# Designing a minibinder against a halobacterial SprT-like protein

A glutamate set among histidines is the signature of this site on a SprT-like domain-containing protein from Halobacteria. Nearby lie a strand, several arginines and a hydrophobic patch. All structures and binding effects described here are computed, and none has been measured.

Target sequence: MNEVEWYAVTPPCSHDELLAAVRVYARDLVAHHDLSVNVSDLEWSVSTRAKRRAGLLRYRDDTPLEVRLAWRLFQNQGWHAVASTVRHELAHAHLVTEHADPTHGHRFQRLSDRLDTTTHCERFTDPDWWVVCADCENRLPRYRESRLVRNPGQYACGRCGGPLTVHAPE

Starting binder, 72 residues: MTLIEKLLKENGLDPEDYDEDDLEIADAFLEAESGKYKDKNSIKYAYPDGYSSLKDYLDDLFPELSQFKPIK

The two are predicted to dock like this:
């Protein structure tokens, strides 16, 4: 198969252009690594809402149905990040098919090493807010204007019970 | 009402404050742990990137259940 950059698309492109590149890459990966995955039987889609999840695999009766990829991952980290997520989801698809195993256990760890992917997911979306405990170092990024963000006084730090403040990043 | 929606409401939280896909995955995890996930025809999810358990997923995507709790 070709090197990963041969399949690349770059922003700006359409969702369909990204997914076309993804399907070509996935087909070649499956053939090269002899994975038990039928790429043409999978639905391939993007999520414009996903801010923390790079991808997901949906399945039924040990049969992969859909790979959904985060559009923001592509926009912010480019093709190489999406390509790594594609390898991750194909590892899941193979192991669901062969072993009914959707986990990140030992089978996944061995296959992910072979496919040069990981279980780690770095932040790929800049948070719109930070919620911070005033009394300890506990802080969490938030990506939606939830009740927690709007009314932090109705909440307390789960670590120490301290009060919360909300900050927009500069 | 889904299991994740029930859990959120029991803790004084509104499911509409959360992303639909995050809710679907959390519900699937809860169904698996409750034993409801016994039907081979149900929709299931592989573990998302960066998460090894339901606890890991809830701590990151639903922190109001543990890390930043409502005052009651």
């Amino acid at each position: 198969m070709n090197e990963v950059e041969w399949y690349a698309v770059t922003p700006p492109c359409s969702h369909d252009e990204l997914l076309a590149a993804v399907r070509v890459y996935a087909r070649d990966l499956v053939a090269h690594h002899d994975l038990s995955v039928n790429v043409s039987d999978l639905e391939w889609s993007v999520s414009t809402r996903a801010k923390r999840r790079a991808g997901l695999l949906r399945y039924r009766d040990d049969t992969p149905l859909e790979v959904r990829l985060a559009w923001r991952l592509f926009q912010n980290q480019g093709w190489h990040a999406v390509a790594s997520t594609v390898r991750h989801e194909l590892a899941h698809a193979h192991l669901v098919t062969e072993h009914a195993d959707p986990t990140h256990g030992h089978r996944f760890q061995r296959l992910s090493d072979r496919l040069d992917t990981t279980t780690h997911c770095e932040r790929f979306t800049d948070p719109d807010w930070w919620v911070v405990c005033a009394d300890c170092e506990n802080r969490l990024p938030r990506y939606r204007e939830s009740r927690l963000v709007r009314n932090p006084g109705q909440y307390a730090c789960g670590r120490c019970g301290g009060p919360l403040t909300v900050h927009a990043p500069e | 009402m889904t299991l994740i929606e029930k859990l959120l409401k029991e803790n004084g939280l509104d499911p509409e404050d959360y992303d639909e896909d995050d809710l679907e995955i959390a519900d699937a995890f809860l169904e698996a742990e409750s034993g409801k996930y016994k039907d081979k025809n149900s929709i299931k999810y592989a573990y998302p990137d960066g998460y090894s358990s339901l606890k890991d997923y809830l701590d990151d995507l639903f922190p109001e259940l543990s890390q930043f709790k409502p005052i009651k």

Each variant is built on the incumbent, the best design so far, and compared with it. Replacements are always in the binder.

## The second helix and central loop

What does Ile25Ala do in the second helix?

Result: The variant scores below the incumbent. Ile25 rests against target Arg53 and Leu56, whereas alanine makes no lasting contact. The methyl group is probably too short to cover these side chains.

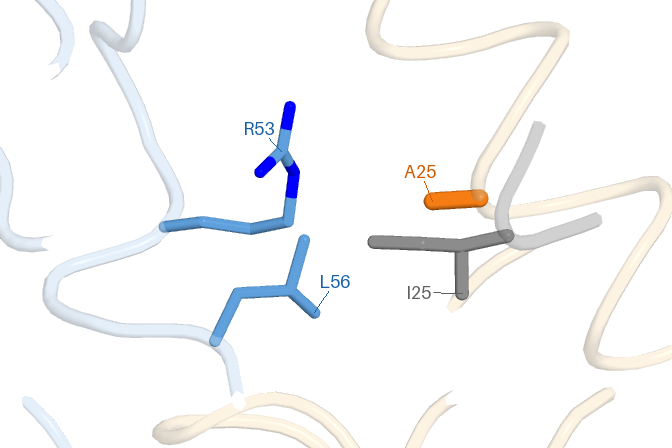
Ile25Ala near target Arg53 and Leu56, with the old side chain gray, the new one orange and target residues blue. Here and below, any dashes link polar atoms that lie close in one sampled model; the text goes by what most predictions agree on, which may be fewer bonds.

How do Ala46His in the central loop and Lys69Met in the C-terminal strand fare together?

Result: They score far below the incumbent, and no reliable pose emerges. Ala46 had nestled among target Leu57, His92 and Pro102, while Lys69 had paired backbones with target Ala156. Crowding by histidine is plausible, but the two effects cannot be separated.

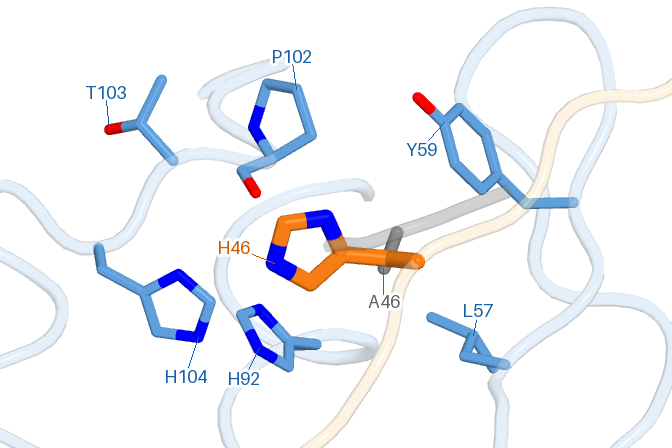
Ala46His with target Leu57, His92 and Pro102.

What follows from two loop replacements, Asp14Asn and Lys40Leu?

Result: This pair scores below the incumbent. Neutral Asn14 loses the salt bridge to target Arg147, while Leu40 retains lysine's backbone hydrogen bond and packing with target Asp61. The lost charge pair is a possible cause, though it is not tested alone.

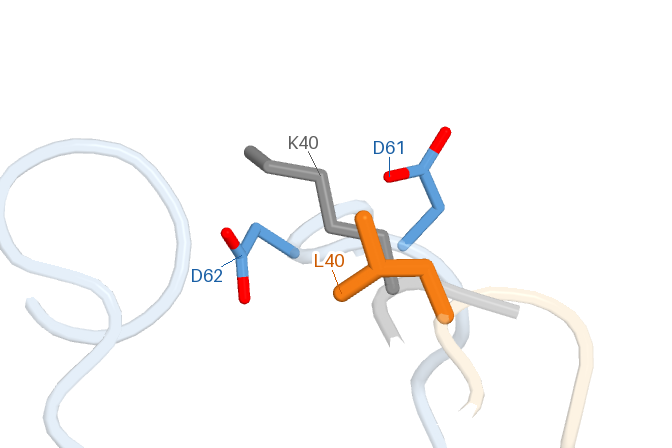
Lys40Leu beside target Asp61 and Asp62.

How does the central loop respond to Tyr47Arg?

Result: Arginine scores below tyrosine. Both make backbone hydrogen bonds to target His92, Pro102 and His104, and both lie against target Thr103 and His104. These contacts do not explain the drop, although an aromatic ring may suit the histidine surface better than a flexible cation.

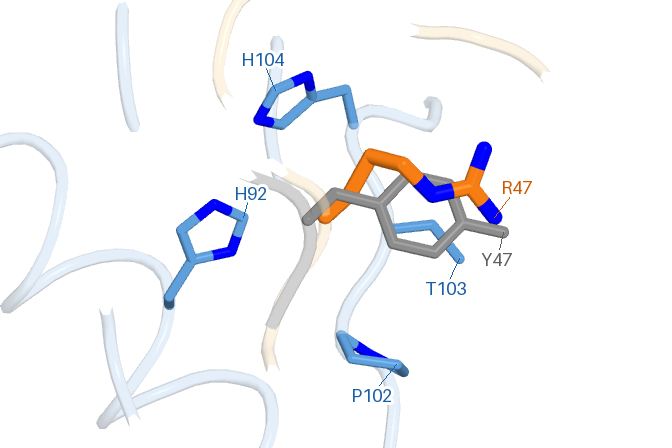
Tyr47Arg among target His92, Pro102, Thr103 and His104.

What about its neighbor, Pro48Thr?

Result: The variant scores below the incumbent. Threonine meets target Arg53 just as proline does, so contacts offer no explanation. Proline's ring may help hold the loop in shape.

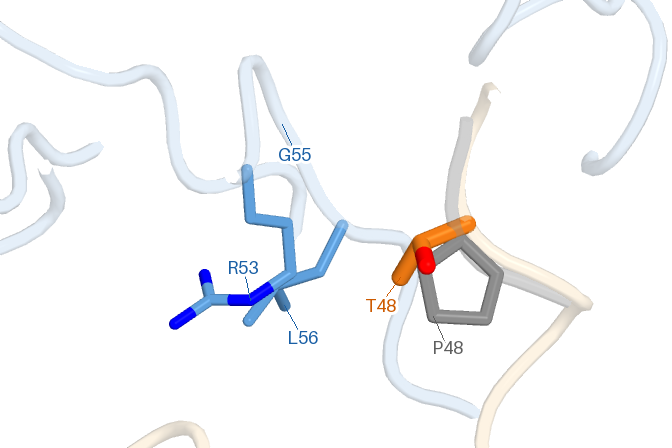
Pro48Thr near target Arg53, Gly55 and Leu56.

## The acidic stretch and other contacts

What is the effect of Glu20Ser in the second helix?

Result: It scores about level with the incumbent, which stays. Either residue only grazes target Arg49, so this charge seems to contribute little in the present pose.

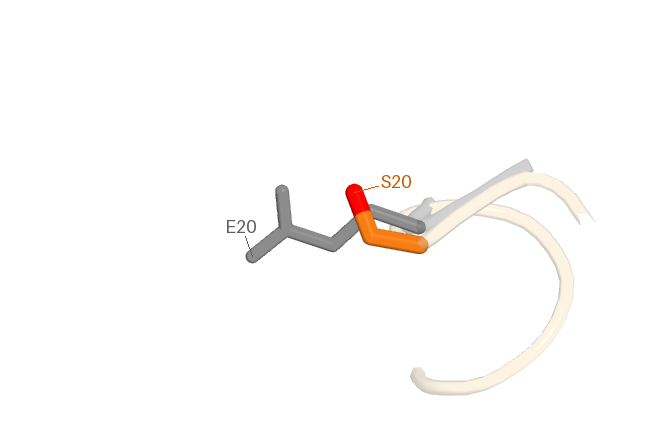
Glu20Ser, with no target residue close enough to draw.

How does Glu16Leu combine with Phe68Tyr in the strand?

Result: The pair scores roughly even and is not kept. Leu16 gives up only a faint touch on target Arg144. Tyr68 still sits against target Leu140, Leu148 and Leu164, trading target Val131 and Arg139 for Cys157. The patch appears to accept either ring.

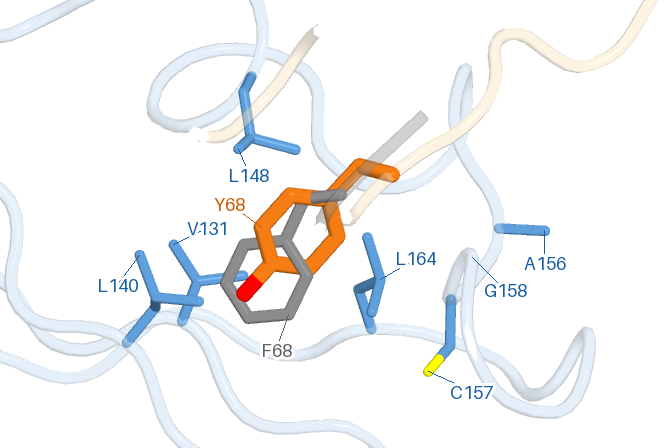
Phe68Tyr among target Val131, Leu140, Leu148, Cys157 and Leu164.

And Glu16Ser together with Tyr51Leu?

Result: These score below the incumbent. Ser16 skims target Arg144 as glutamate did, and Leu51 preserves the backbone hydrogen bond to target His104. Elsewhere, binder Asp19 loses its salt bridge to target Arg53. Losing the ring may unsettle the loop, but the local contacts show no clear cause.

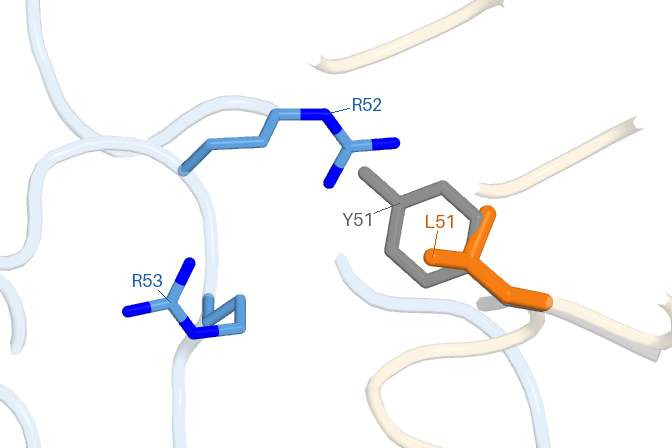
Tyr51Leu near target Arg52 and Arg53.

What happens when Tyr18Arg adds a positive charge to the acidic stretch?

Result: The variant scores much like the incumbent, which remains. Tyr18 hardly reaches target Arg144. Arg18 gains a backbone hydrogen bond to target Arg49 but brings its charge near target Arg142, and the two effects may cancel.

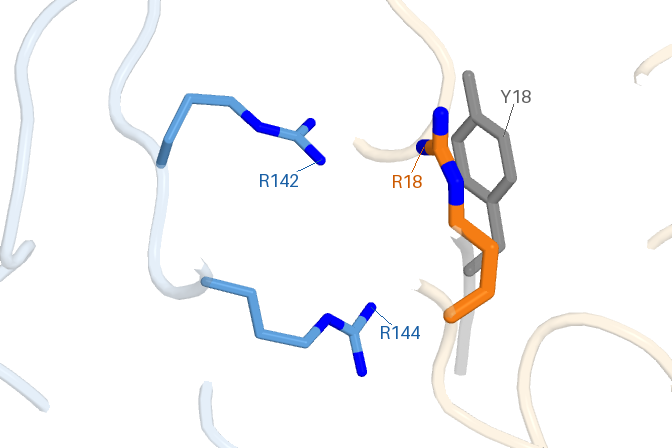
Tyr18Arg near target Arg142 and Arg144.

## The central loop and its flanking segments

What comes of Lys44Gly in the loop with Tyr57Phe in the third helix?

Result: The pair scores above the incumbent and is carried forward. Gly44 keeps the backbone pairing with target Tyr59 but loses lysine's packing there, and Phe57 touches target Arg53 more lightly than tyrosine did.

Elsewhere, binder Glu20 and Asp21 gain salt bridges to target Arg49 and Arg53, respectively, and binder Asp49 is no longer close to the like charge of target Glu89. A small resettling of the binder may explain the gain, but neither replacement can be credited alone.

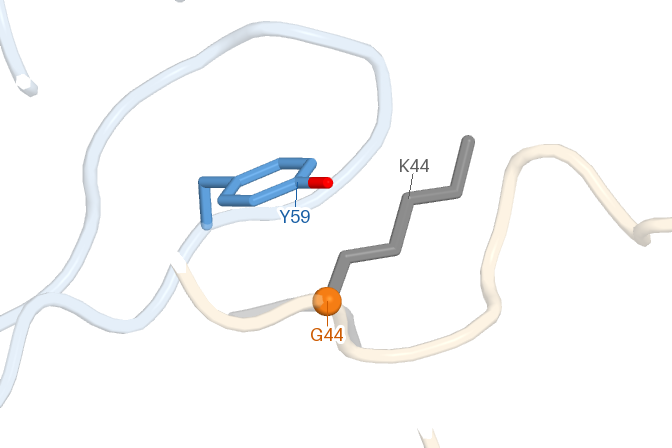
Lys44Gly beside target Tyr59.

How do Ala46Ser and the third-helix replacement Leu61Trp perform?

Result: Together they score far below the new incumbent. Ser46 keeps the backbone pairing with target Leu57 and adds a side-chain hydrogen bond, but loses packing on target Leu57 and Pro102. Trp61 presses on target Arg52 and Arg53, where leucine made little contact. A hydroxyl may suit alanine's niche poorly, or the bulky tryptophan may disturb the fit.

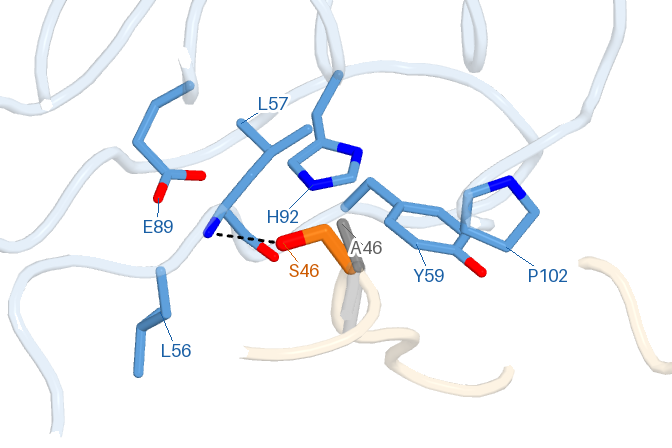
Ala46Ser among target Leu57, Glu89, His92 and Pro102.

What does Tyr45Ile do to the central loop?

Result: Isoleucine scores below tyrosine. Tyr45 lies across target Leu56 and Arg58, whereas Ile45 merely brushes that strand. A broad, flat ring probably covers this surface better than a short, branched chain.

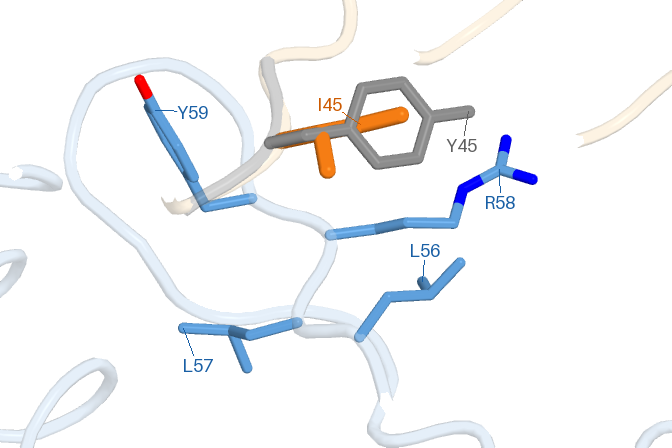
Tyr45Ile along target Leu56, Leu57, Arg58 and Tyr59.

How does Phe68Tyr behave alone?

Result: It scores on a par with the incumbent, so phenylalanine stays. Tyrosine retains target Val131, Leu140, Leu148 and Leu164 as neighbors and loses target Cys157. The hydroxyl brings no evident benefit to this hydrophobic patch.

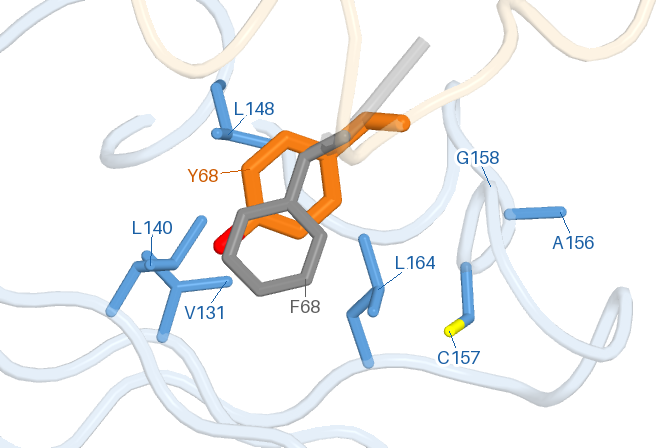
Phe68Tyr with target Val131, Leu140, Leu148, Cys157 and Leu164.

What does lengthening an acidic side chain with Asp17Glu do?

Result: The variant scores below the incumbent. Both residues hydrogen-bond to the backbone of target Arg147. Glutamate loses packing on target Ser146 but gains a backbone hydrogen bond to target Arg144 and a salt bridge to target Arg150. The contacts leave the decline unexplained, and show that an added salt bridge need not improve predicted binding.

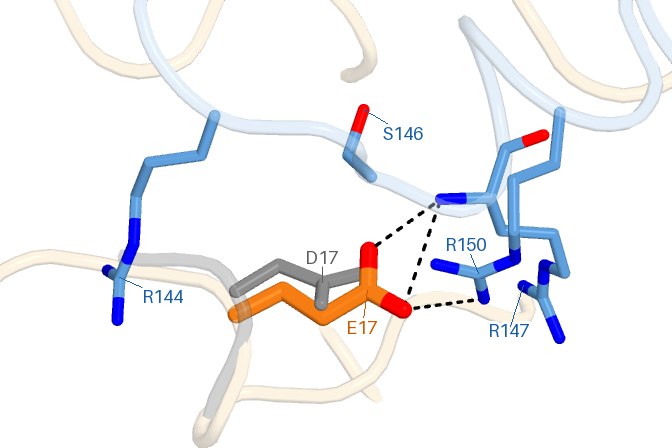
Asp17Glu near target Arg144, Ser146, Arg147 and Arg150.

## The histidine cluster and surrounding surface

How does Asp49Pro fare in the central loop?

Result: It scores far above the incumbent and takes its place. Asp49 lay against target His88, Thr119 and Cys121 and hydrogen-bonded to the backbone of target His120. Pro49 gives up that bond and packs against target Gly55, His88 and Cys121, while binder Ser52 gains a hydrogen bond to target His104.

Proline probably stiffens the loop and avoids the cost of burying a carboxylate. Relief of direct repulsion is a weaker explanation, since Asp49 had already moved clear of target Glu89.

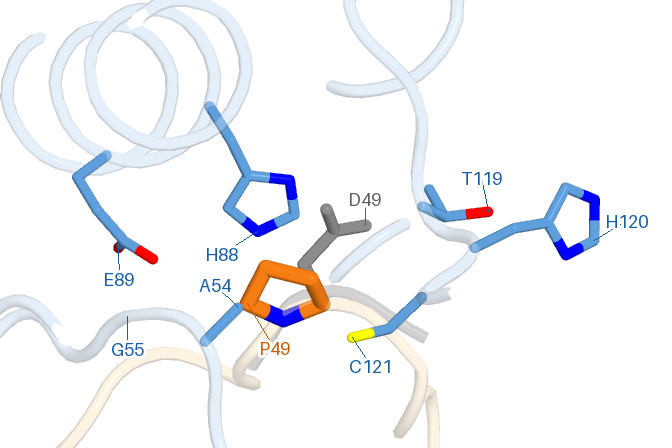
Asp49Pro among target Gly55, His88, Glu89 and Cys121.

What happens with Ile25Gln and Ala46Tyr?

Result: This combination scores far below the incumbent, and the pose shifts. Gln25 hydrogen-bonds to target Arg53 but loses target Leu56. Tyr46 holds none of alanine's contacts with target Leu57, His92 and Pro102. The ring is probably too large for the niche, though glutamine may share responsibility.

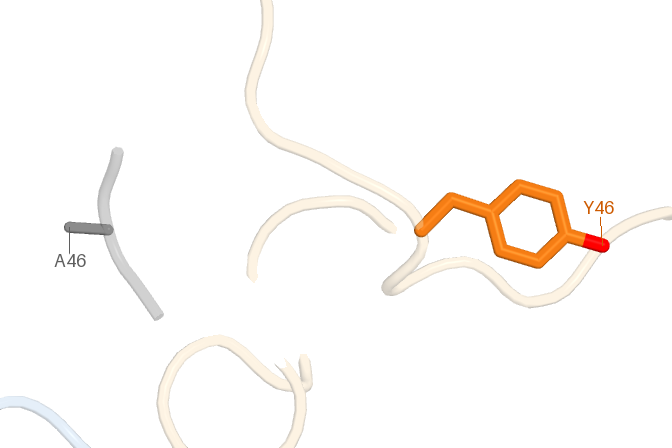
Ala46Tyr, with the old binder laid onto the new pose and no target residue near enough to draw.

How does the loop take Tyr45Asn with Pro48Ala?

Result: The variant scores far below the incumbent and has no dependable pose. It removes the ring covering target Leu56 and Arg58, along with a proline that only lightly touches the target. Separate replacements at both positions were unfavorable earlier, so lost packing and lost rigidity may both contribute.

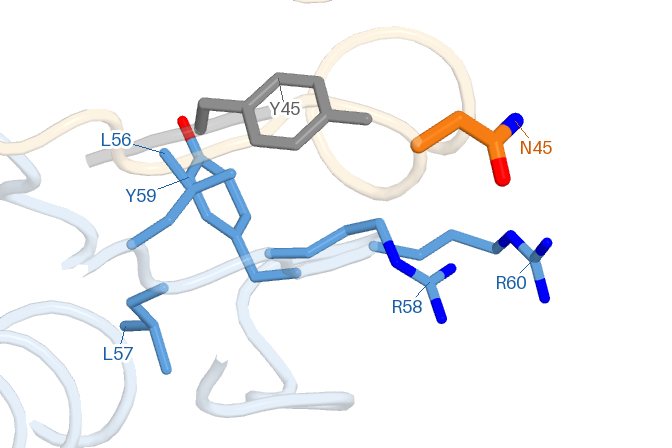
Tyr45Asn laid onto the earlier design's pose, beside target Leu56 and Arg58.

What is the effect of Gln67Lys, just before the strand?

Result: Lysine scores about the same as glutamine and is not adopted. Packing on target Leu140 disappears, but the backbone hydrogen bond with target Gly158 persists, suggesting that the main chain matters more here.

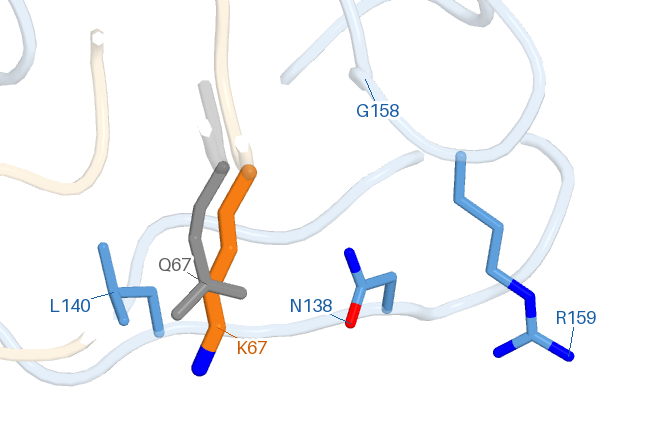
Gln67Lys near target Leu140, Gly158 and Arg159.

## The whole interface

The best design carries Lys44Gly, Asp49Pro and Tyr57Phe. It scores far above the starting binder, and its interface is predicted with confidence.

Final sequence: MTLIEKLLKENGLDPEDYDEDDLEIADAFLEAESGKYKDKNSIGYAYPPGYSSLKDFLDDLFPELSQFKPIK

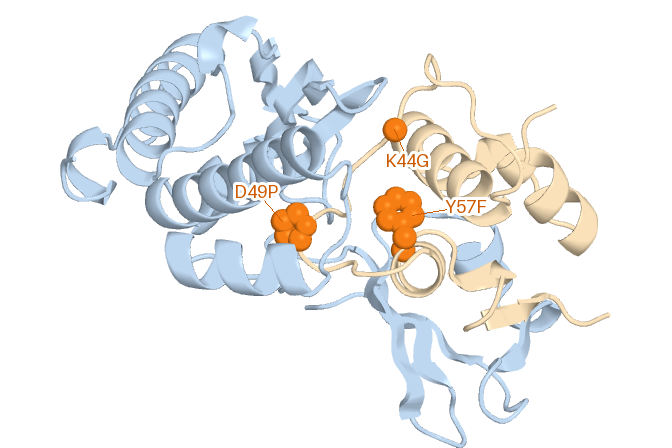
The final complex, with the target pale blue, the binder pale orange and side chains that differ from the start as orange spheres.

The predictions favor a central loop that pairs backbones with target Leu57 and Tyr59, then turns past the histidines. Within that binder loop, they favor aromatic rings at 45 and 47, proline at 48 and, most clearly, proline over aspartate at 49. Alanine looks best at 46, although every alternative came with a second replacement. Gly44 and Phe57 are supported only as a pair.

Around the loop, the modelled interface uses hydrophobic Ile25 against target Arg53 and Leu56, and binder aspartates 17, 19, 21 and 22 against target arginines. The binder's strand pairs with target Gln154 and Ala156 and sets phenylalanine or tyrosine at 68 into the hydrophobic patch. Binder positions 18, 20 and 67 tolerate the changes tried.

For predicted binding, avoid enlarging Ala46, shrinking Ile25, lengthening Asp17, removing the rings at 45, 47 and 48, or placing a carboxylate at 49 beside the target's histidines.